Reading an antibody interface on an acyl carrier protein

The binder, an antibody Fv, covers a mostly helical patch on an acyl carrier protein from Actinomycetes, where hydrophobic side chains lie among polar and charged ones. All structures and effects on binding here come from computation, not experiment.

Target: MSVPVRPQHEAHLEVTVSIPDIDVPLRDDIRAVVADILEIDAADIGWTTGFRGEHGADSLTAIEILSALERRFGITIDQDLLSTMTDLSNTYAVIVEAVGKR

Starting binder: VH: QVQLVQSGAEVKKPGSSVKVSCKASGGTFRPLDMSWVRQAPGQGLEWMGGIDLVWRTANYAQKFQGRVTITADESTSTAYMELSSLRSEDTAVYYCARVNVTLDPDTGHRSARIDIWGQGTTVTVSS VL: QSALTQPASVSASPGQSITISCTGTSSDIGGYNYVSWYQQHPGKAPKLLIFDVSKRPSGVSHRFSGSKSGNTASLTISGLQAEDEADYYCSSRDTSKNYVFGTGTKVTVL

In silico complex, binder last:
Amino acid sequence: MSVPVRPQHEAHLEVTVSIPDIDVPLRDDIRAVVADILEIDAADIGWTTGFRGEHGADSLTAIEILSALERRFGITIDQDLLSTMTDLSNTYAVIVEAVGKR
Amino acid sequence: QVQLVQSGAEVKKPGSSVKVSCKASGGTFRPLDMSWVRQAPGQGLEWMGGIDLVWRTANYAQKFQGRVTITADESTSTAYMELSSLRSEDTAVYYCARVNVTLDPDTGHRSARIDIWGQGTTVTVSS
Amino acid sequence: QSALTQPASVSASPGQSITISCTGTSSDIGGYNYVSWYQQHPGKAPKLLIFDVSKRPSGVSHRFSGSKSGNTASLTISGLQAEDEADYYCSSRDTSKNYVFGTGTKVTVL
């Protein structure tokens, strides 16, 4: 019993924990965009699965992902952040910050 | 404009290693892939491998797998190619070259092309 | 990973047009649009003439044009001039994200 029930009223009780509350629709949008670029099933891309190491991403793939996310969310992402967008979790953090600033 | 300047000519004995440097200057270093291509005397161009500068991972042509190592040092804007266990057949001019990687955001058109070449480094392997 | 196949040589008189073929497979030329063409004069590094099958970099003469059909790409040089005498190489990116070069074509201007 390693993962508690998702809270209906208080997620933060999962403190041990510390997976933050994820905007699930946003995460799933990001996952779908990335999976399309990687040409894999969205179900095959895990939260911390490396785009390069697990799915063979290269610099063209990285630029494709960045551009597709910019277009999907109407944002601008600093290309200096490409090297940090190594998996879904890091990419989500970049998108959350960029969306919050628009 | 990006320019690629390579290290000088080398004369090596069979069984030794050579490490060729390629310094990029001018322009933005991003987004860059670098490739290494060699040309033996009187022969054609042969791709050896390259390095992805986004994640600093290299890939190699099967023929050179296990003998070639490609690295980069972002702080000096320099890429390196090291070829080990040299044979006389490795006598060639070795080029570094930039891979220009772009995506048109409106059309989705992808481009990846080797567009800027270093001056070449002659490596001679003889007894 | 076989080299892309080009004719060993092509020759023509000044003012004529020539076409150089570059044949690969569905895993490179046939499957992707990353065909490039390079000109190399003796003792010099290659120079990019055409990329993305048919695009010309700034500063490259309109006399150079590229196309492909199926697994074969073509470079056409129209209005042949003495300085066009050189070696010409095609290249493509393949399914493994490697590059492959053609065998090279020596162009002689008669």

HC and LC mark the binder's heavy and light chains, each numbered sequentially; residues with neither prefix belong to the target. Each trial is compared with the template, the best design so far.

Problem 1. If HC W55F, in CDR-H2, goes into the binder, is the complex predicted to be more or less stable?

Solution. More stable, and this becomes the template. The phenylalanine keeps tryptophan's contacts with target R52, A57, D58 and A62 and adds F51 and T86. HC D52 gains a salt bridge to R52, while HC P105 loses a backbone hydrogen bond to R71. The smaller ring probably fits this site better.

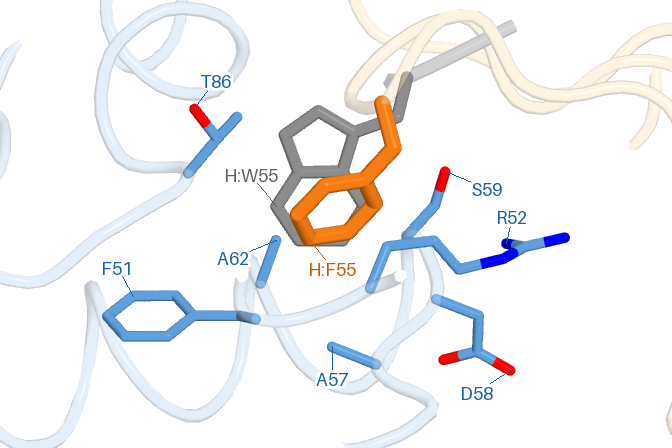
HC W55F near target F51, R52, A62 and T86, with the old side chain gray, the new one orange and target residues blue. Only one of the repeated predictions is pictured each time, with dashes for its possible hydrogen bonds; the discussion ignores those that don't recur across predictions.

Problem 2. Tell me if HC F55W/R56D, in CDR-H2, compromises predicted binding.

Solution. Yes, severely, so the template stays. The restored tryptophan trades target F51 for S83, and the hydrogen bond to R71 returns. HC R56 only grazes S83, and aspartate makes no lasting contact. Undoing trial 1 probably costs something, but the contacts leave the size of the drop unexplained.

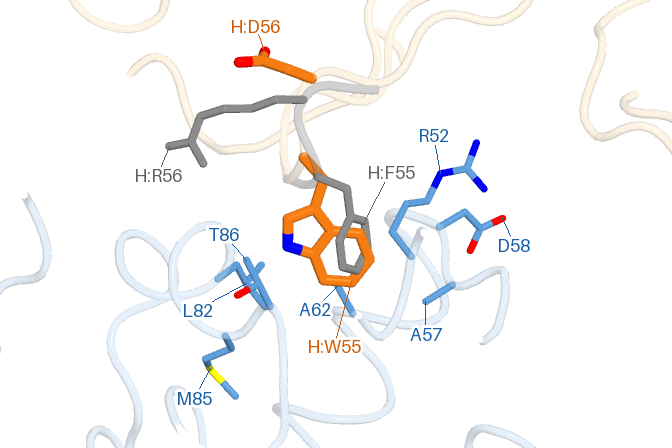
HC F55W/R56D beside target R52, A62, L82 and T86.

Problem 3. Would you expect HC F29S with LC Y34F, each in its chain's first CDR, to help the binder engage the target?

Solution. Yes, it should help, and both mutations join the template. LC Y34 only brushes target L60, whereas phenylalanine settles against it; a ring without the hydroxyl plausibly suits leucine better. HC position 29 makes no steady contact either way, though an indirect contribution remains possible.

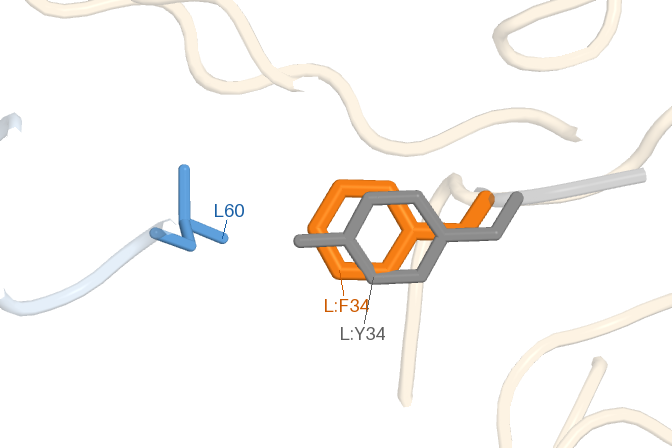
LC Y34F next to target L60.

Problem 4. With HC D33G and LC F34V, in CDR-H1 and CDR-L1, is the modelled complex more or less stable?

Solution. Much less stable, and both are dropped. Valine does not reach target L60, and glycine loses aspartate's faint contact with S59. The binder shifts, picking up contacts with Q79 and S83 but breaking the salt bridge from HC D52 to R52. Either truncation could be responsible.

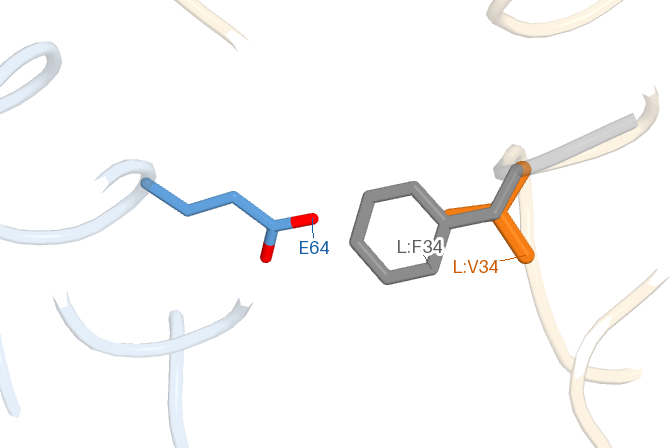
LC F34V near target E64, with the old binder laid onto the new pose.

Problem 5. Does LC R93K, in CDR-L3, compromise predicted binding?

Solution. No, binding looks intact, though with no gain the template keeps arginine. Both side chains form a salt bridge with target D58, suggesting that either positive group serves.

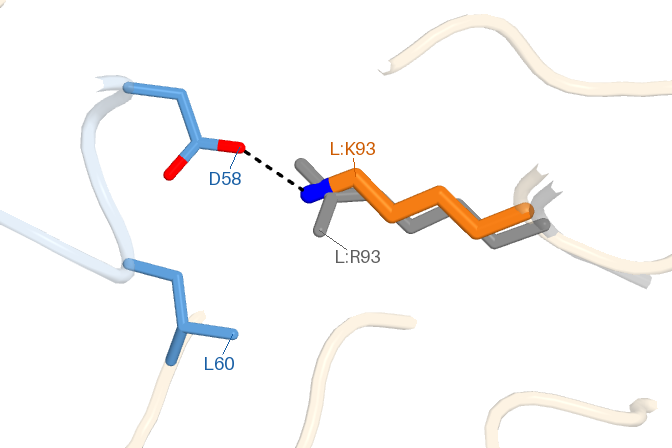
LC R93K beside target D58 and L60.

Problem 6. Would you expect LC F34Y/K97G, in CDR-L1 and CDR-L3, to help engagement?

Solution. No, it should hinder engagement, and the template stands. Tyrosine again only skims target L60. Glycine gives up lysine's salt bridge to D58 and hydrogen bond to the G56 backbone, and HC D52 loses its bridge to R52. The cost cannot be divided between the mutations.

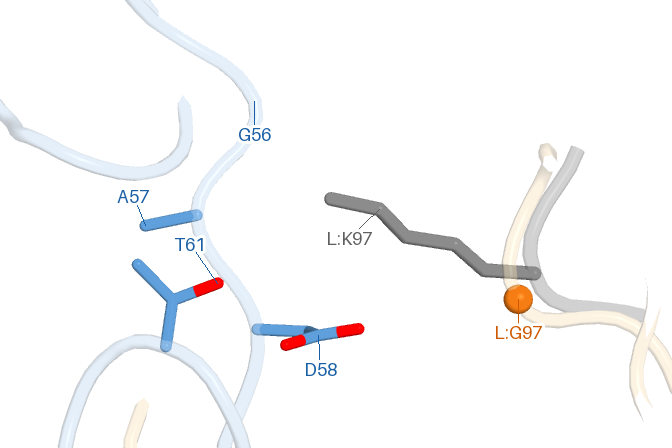
LC K97G near target G56, A57, D58 and T61.

Problem 7. If HC D33E/S111Y goes into CDR-H1 and CDR-H3, is the predicted complex more or less stable?

Solution. Far less stable, so neither is kept. In the template, HC D33 lightly touches target S59 and HC S111 lightly touches L60. The variant cannot be placed reliably on the target. Both replacements are larger, so crowding is one possible cause.

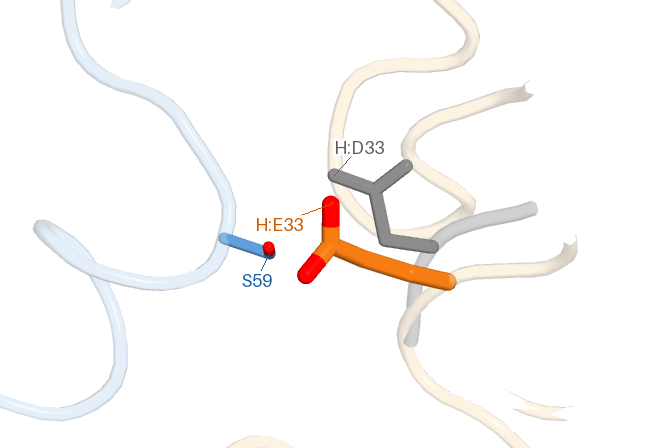
HC D33E next to target S59.

Problem 8. Tell me if HC D52N/S111T, in CDR-H2 and CDR-H3, compromises modelled binding.

Solution. Yes, badly, and the template is unchanged. HC D52 pairs with target R52 and hydrogen-bonds to the S59 backbone. Neutral asparagine still hydrogen-bonds to S59 but cannot form the salt bridge. The binder moves, and HC F55 leaves R52 and T86 for L38 and T61. Threonine, like serine, only grazes L60, making the lost charge the likelier cause.

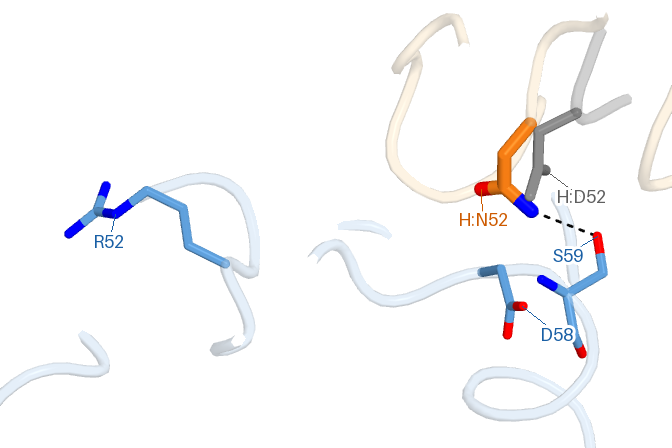
HC D52N among target R52, D58 and S59.

Problem 9. Would you expect HC D52K/V54H, in CDR-H2, to help the binder engage?

Solution. No, it should greatly hinder engagement, and the pair is discarded. No dependable pose emerges. Lysine puts a positive charge where aspartate pairs with target R52, while histidine replaces a compact valine lying against S59 and L82. Repulsion and crowding are both plausible.

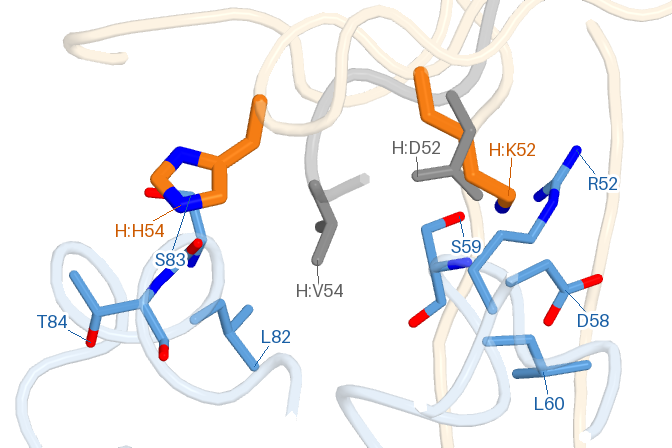
HC D52K/V54H laid onto the template's pose, near target R52, S59 and L82.

Problem 10. With HC R110K, in CDR-H3, is the computed complex more or less stable?

Solution. About equally stable, so arginine stays. Both residues rest against target L60 and E64 and form a salt bridge with E64. A long side chain with a positive tip appears to suit this spot.

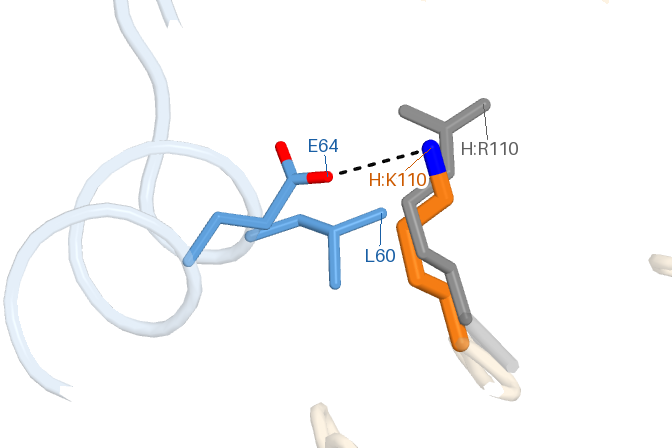
HC R110K beside target L60 and E64.

Problem 11. Does HC L32N, in CDR-H1, compromise predicted binding?

Solution. No, binding is essentially intact, and the template retains leucine. Asparagine loses leucine's hydrophobic contacts with target I63 and L82, so these seem dispensable. A visible contact need not be an important one.

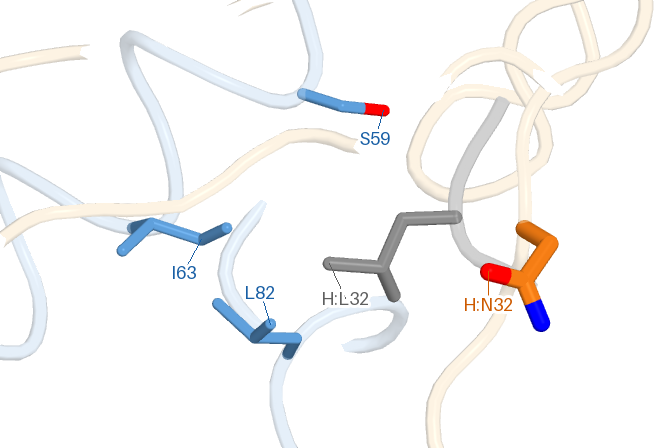
HC L32N near target S59, I63 and L82.

Problem 12. Would you expect HC V101T/P105R/D106F, all in CDR-H3, to help engagement?

Solution. No, it should hinder engagement, and none is adopted. Threonine keeps valine's contacts with target L60 and I63, arginine grazes S67 and R71 as proline does, and HC position 106 has no steady partner. These contacts do not explain the loss; a hydroxyl beside hydrophobic residues or altered loop flexibility might.

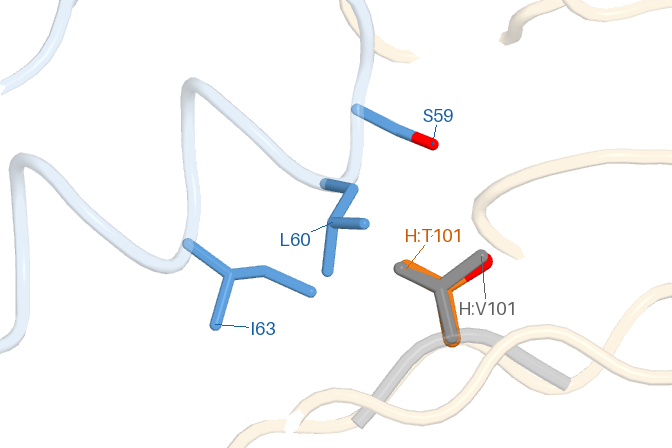
HC V101T next to target S59, L60 and I63.

Problem 13. If LC R93L/K97Q goes into CDR-L3, is the predicted complex more or less stable?

Solution. Much less stable, so the template holds. Both original residues form salt bridges with target D58, and both replacements are neutral. The variant's position on the target is uncertain, but leaving D58 without a positive partner is a plausible cause.

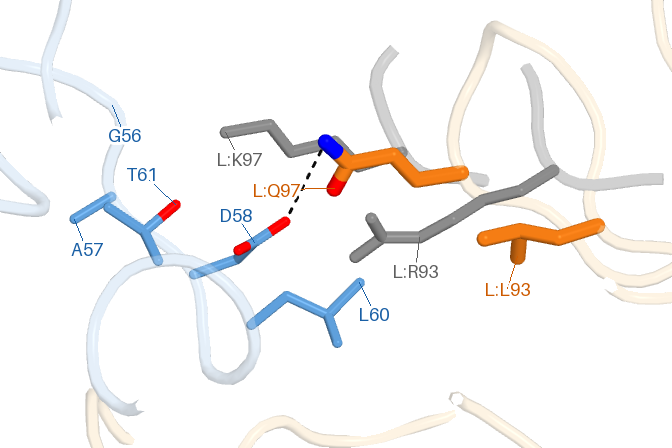
LC R93L/K97Q near target G56, D58 and L60.

Problem 14. Tell me if HC R56D/T57A with LC K97H, in CDR-H2 and CDR-L3, compromises predicted binding.

Solution. It doesn't; it strengthens it, and all three enter the template. The contacts do not show why. HC position 56 has no steady partner before or after, alanine touches target R52 less than threonine does, and histidine only brushes D58, giving up lysine's salt bridge and hydrogen bond to G56. Evidently LC K97 is replaceable here, with LC R93 still present, and HC R56D, also part of trial 2, is not always harmful.

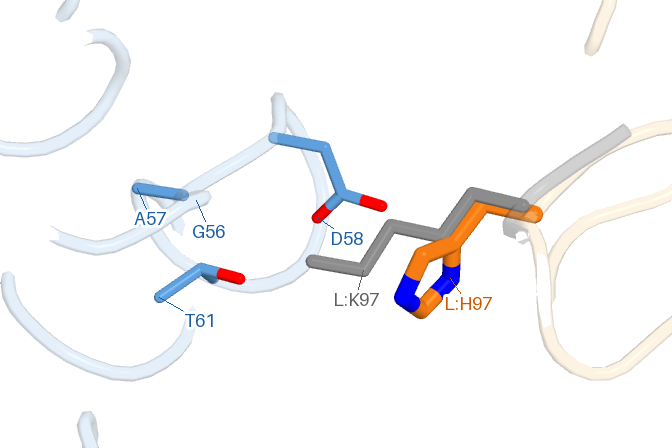
LC K97H beside target G56, A57, D58 and T61.

Problem 15. Would you expect HC L32Q/V54H, in CDR-H1 and CDR-H2, to help engagement?

Solution. No, it should hinder engagement considerably, and both are left out. Glutamine loses target I63 and L82. Histidine keeps valine's contacts with S59 and L82 and adds A62, S83 and a hydrogen bond to the L82 backbone. Because HC L32N is tolerated and trial 9 also carries HC V54H, suspicion falls on histidine, perhaps too bulky or polar despite its extra contacts.

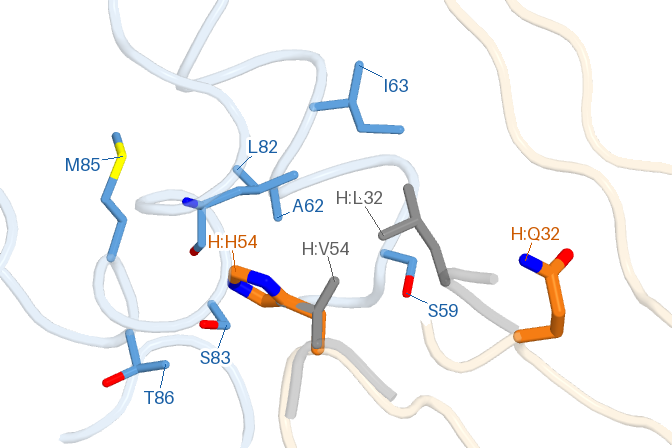
HC L32Q/V54H among target S59, A62, I63, L82 and S83.

Problem 16. With HC F55H/L103H, in CDR-H2 and CDR-H3, is the modelled complex more or less stable?

Solution. About equally stable, so the template remains. HC H55 keeps target R52, A57, D58 and T86 but loses A62, which HC V54 picks up. HC H103 keeps E64 and trades leucine's contact with I63 for a hydrogen bond to S67, and HC D33 gains one to S59. Gains and losses may offset each other.

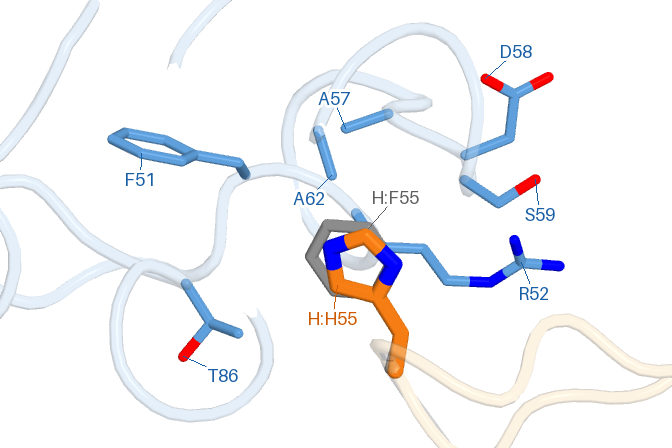
HC F55H near target R52, A57, D58, A62 and T86.

The best design comes from trial 14 and carries HC F29S/W55F/R56D/T57A and LC Y34F/K97H. It has a confidently modelled interface and is predicted to bind far better than the starting binder.

Final binder: VH: QVQLVQSGAEVKKPGSSVKVSCKASGGTSRPLDMSWVRQAPGQGLEWMGGIDLVFDAANYAQKFQGRVTITADESTSTAYMELSSLRSEDTAVYYCARVNVTLDPDTGHRSARIDIWGQGTTVTVSS VL: QSALTQPASVSASPGQSITISCTGTSSDIGGYNFVSWYQQHPGKAPKLLIFDVSKRPSGVSHRFSGSKSGNTASLTISGLQAEDEADYYCSSRDTSHNYVFGTGTKVTVL

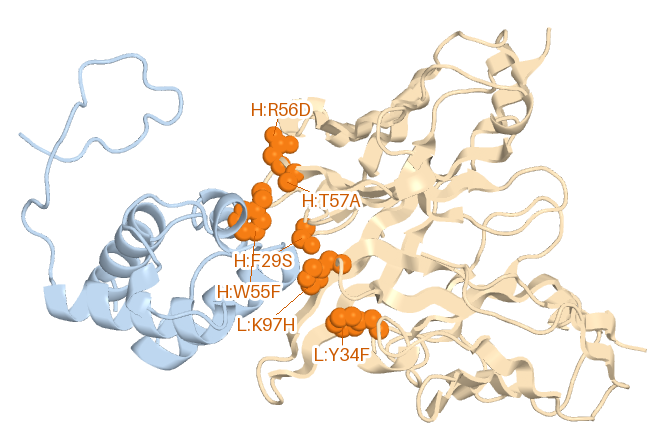
The whole final complex, with the target pale blue, the binder pale orange and side chains that differ from the start as orange spheres.

On this target, the predictions favor complementary charges: aspartate at HC 52 for target R52, and arginine or lysine at LC 93 for D58 and at HC 110 for E64. They favor phenylalanine over tryptophan at HC 55, against R52, A57, D58, A62 and T86, with histidine tolerated in the one pairing tried. Target L60, I63 and L82 seem well served by nonpolar partners: phenylalanine at LC 34 and valines at HC 54 and HC 101. HC 32 and HC 103 can accept some polar replacements.

The predictions argue against neutralizing or reversing HC D52, placing histidine at HC 54, shrinking LC F34, resizing HC D33, or removing both positive charges facing D58. Each warning rests on combined mutations, so the blame on any single position is an inference.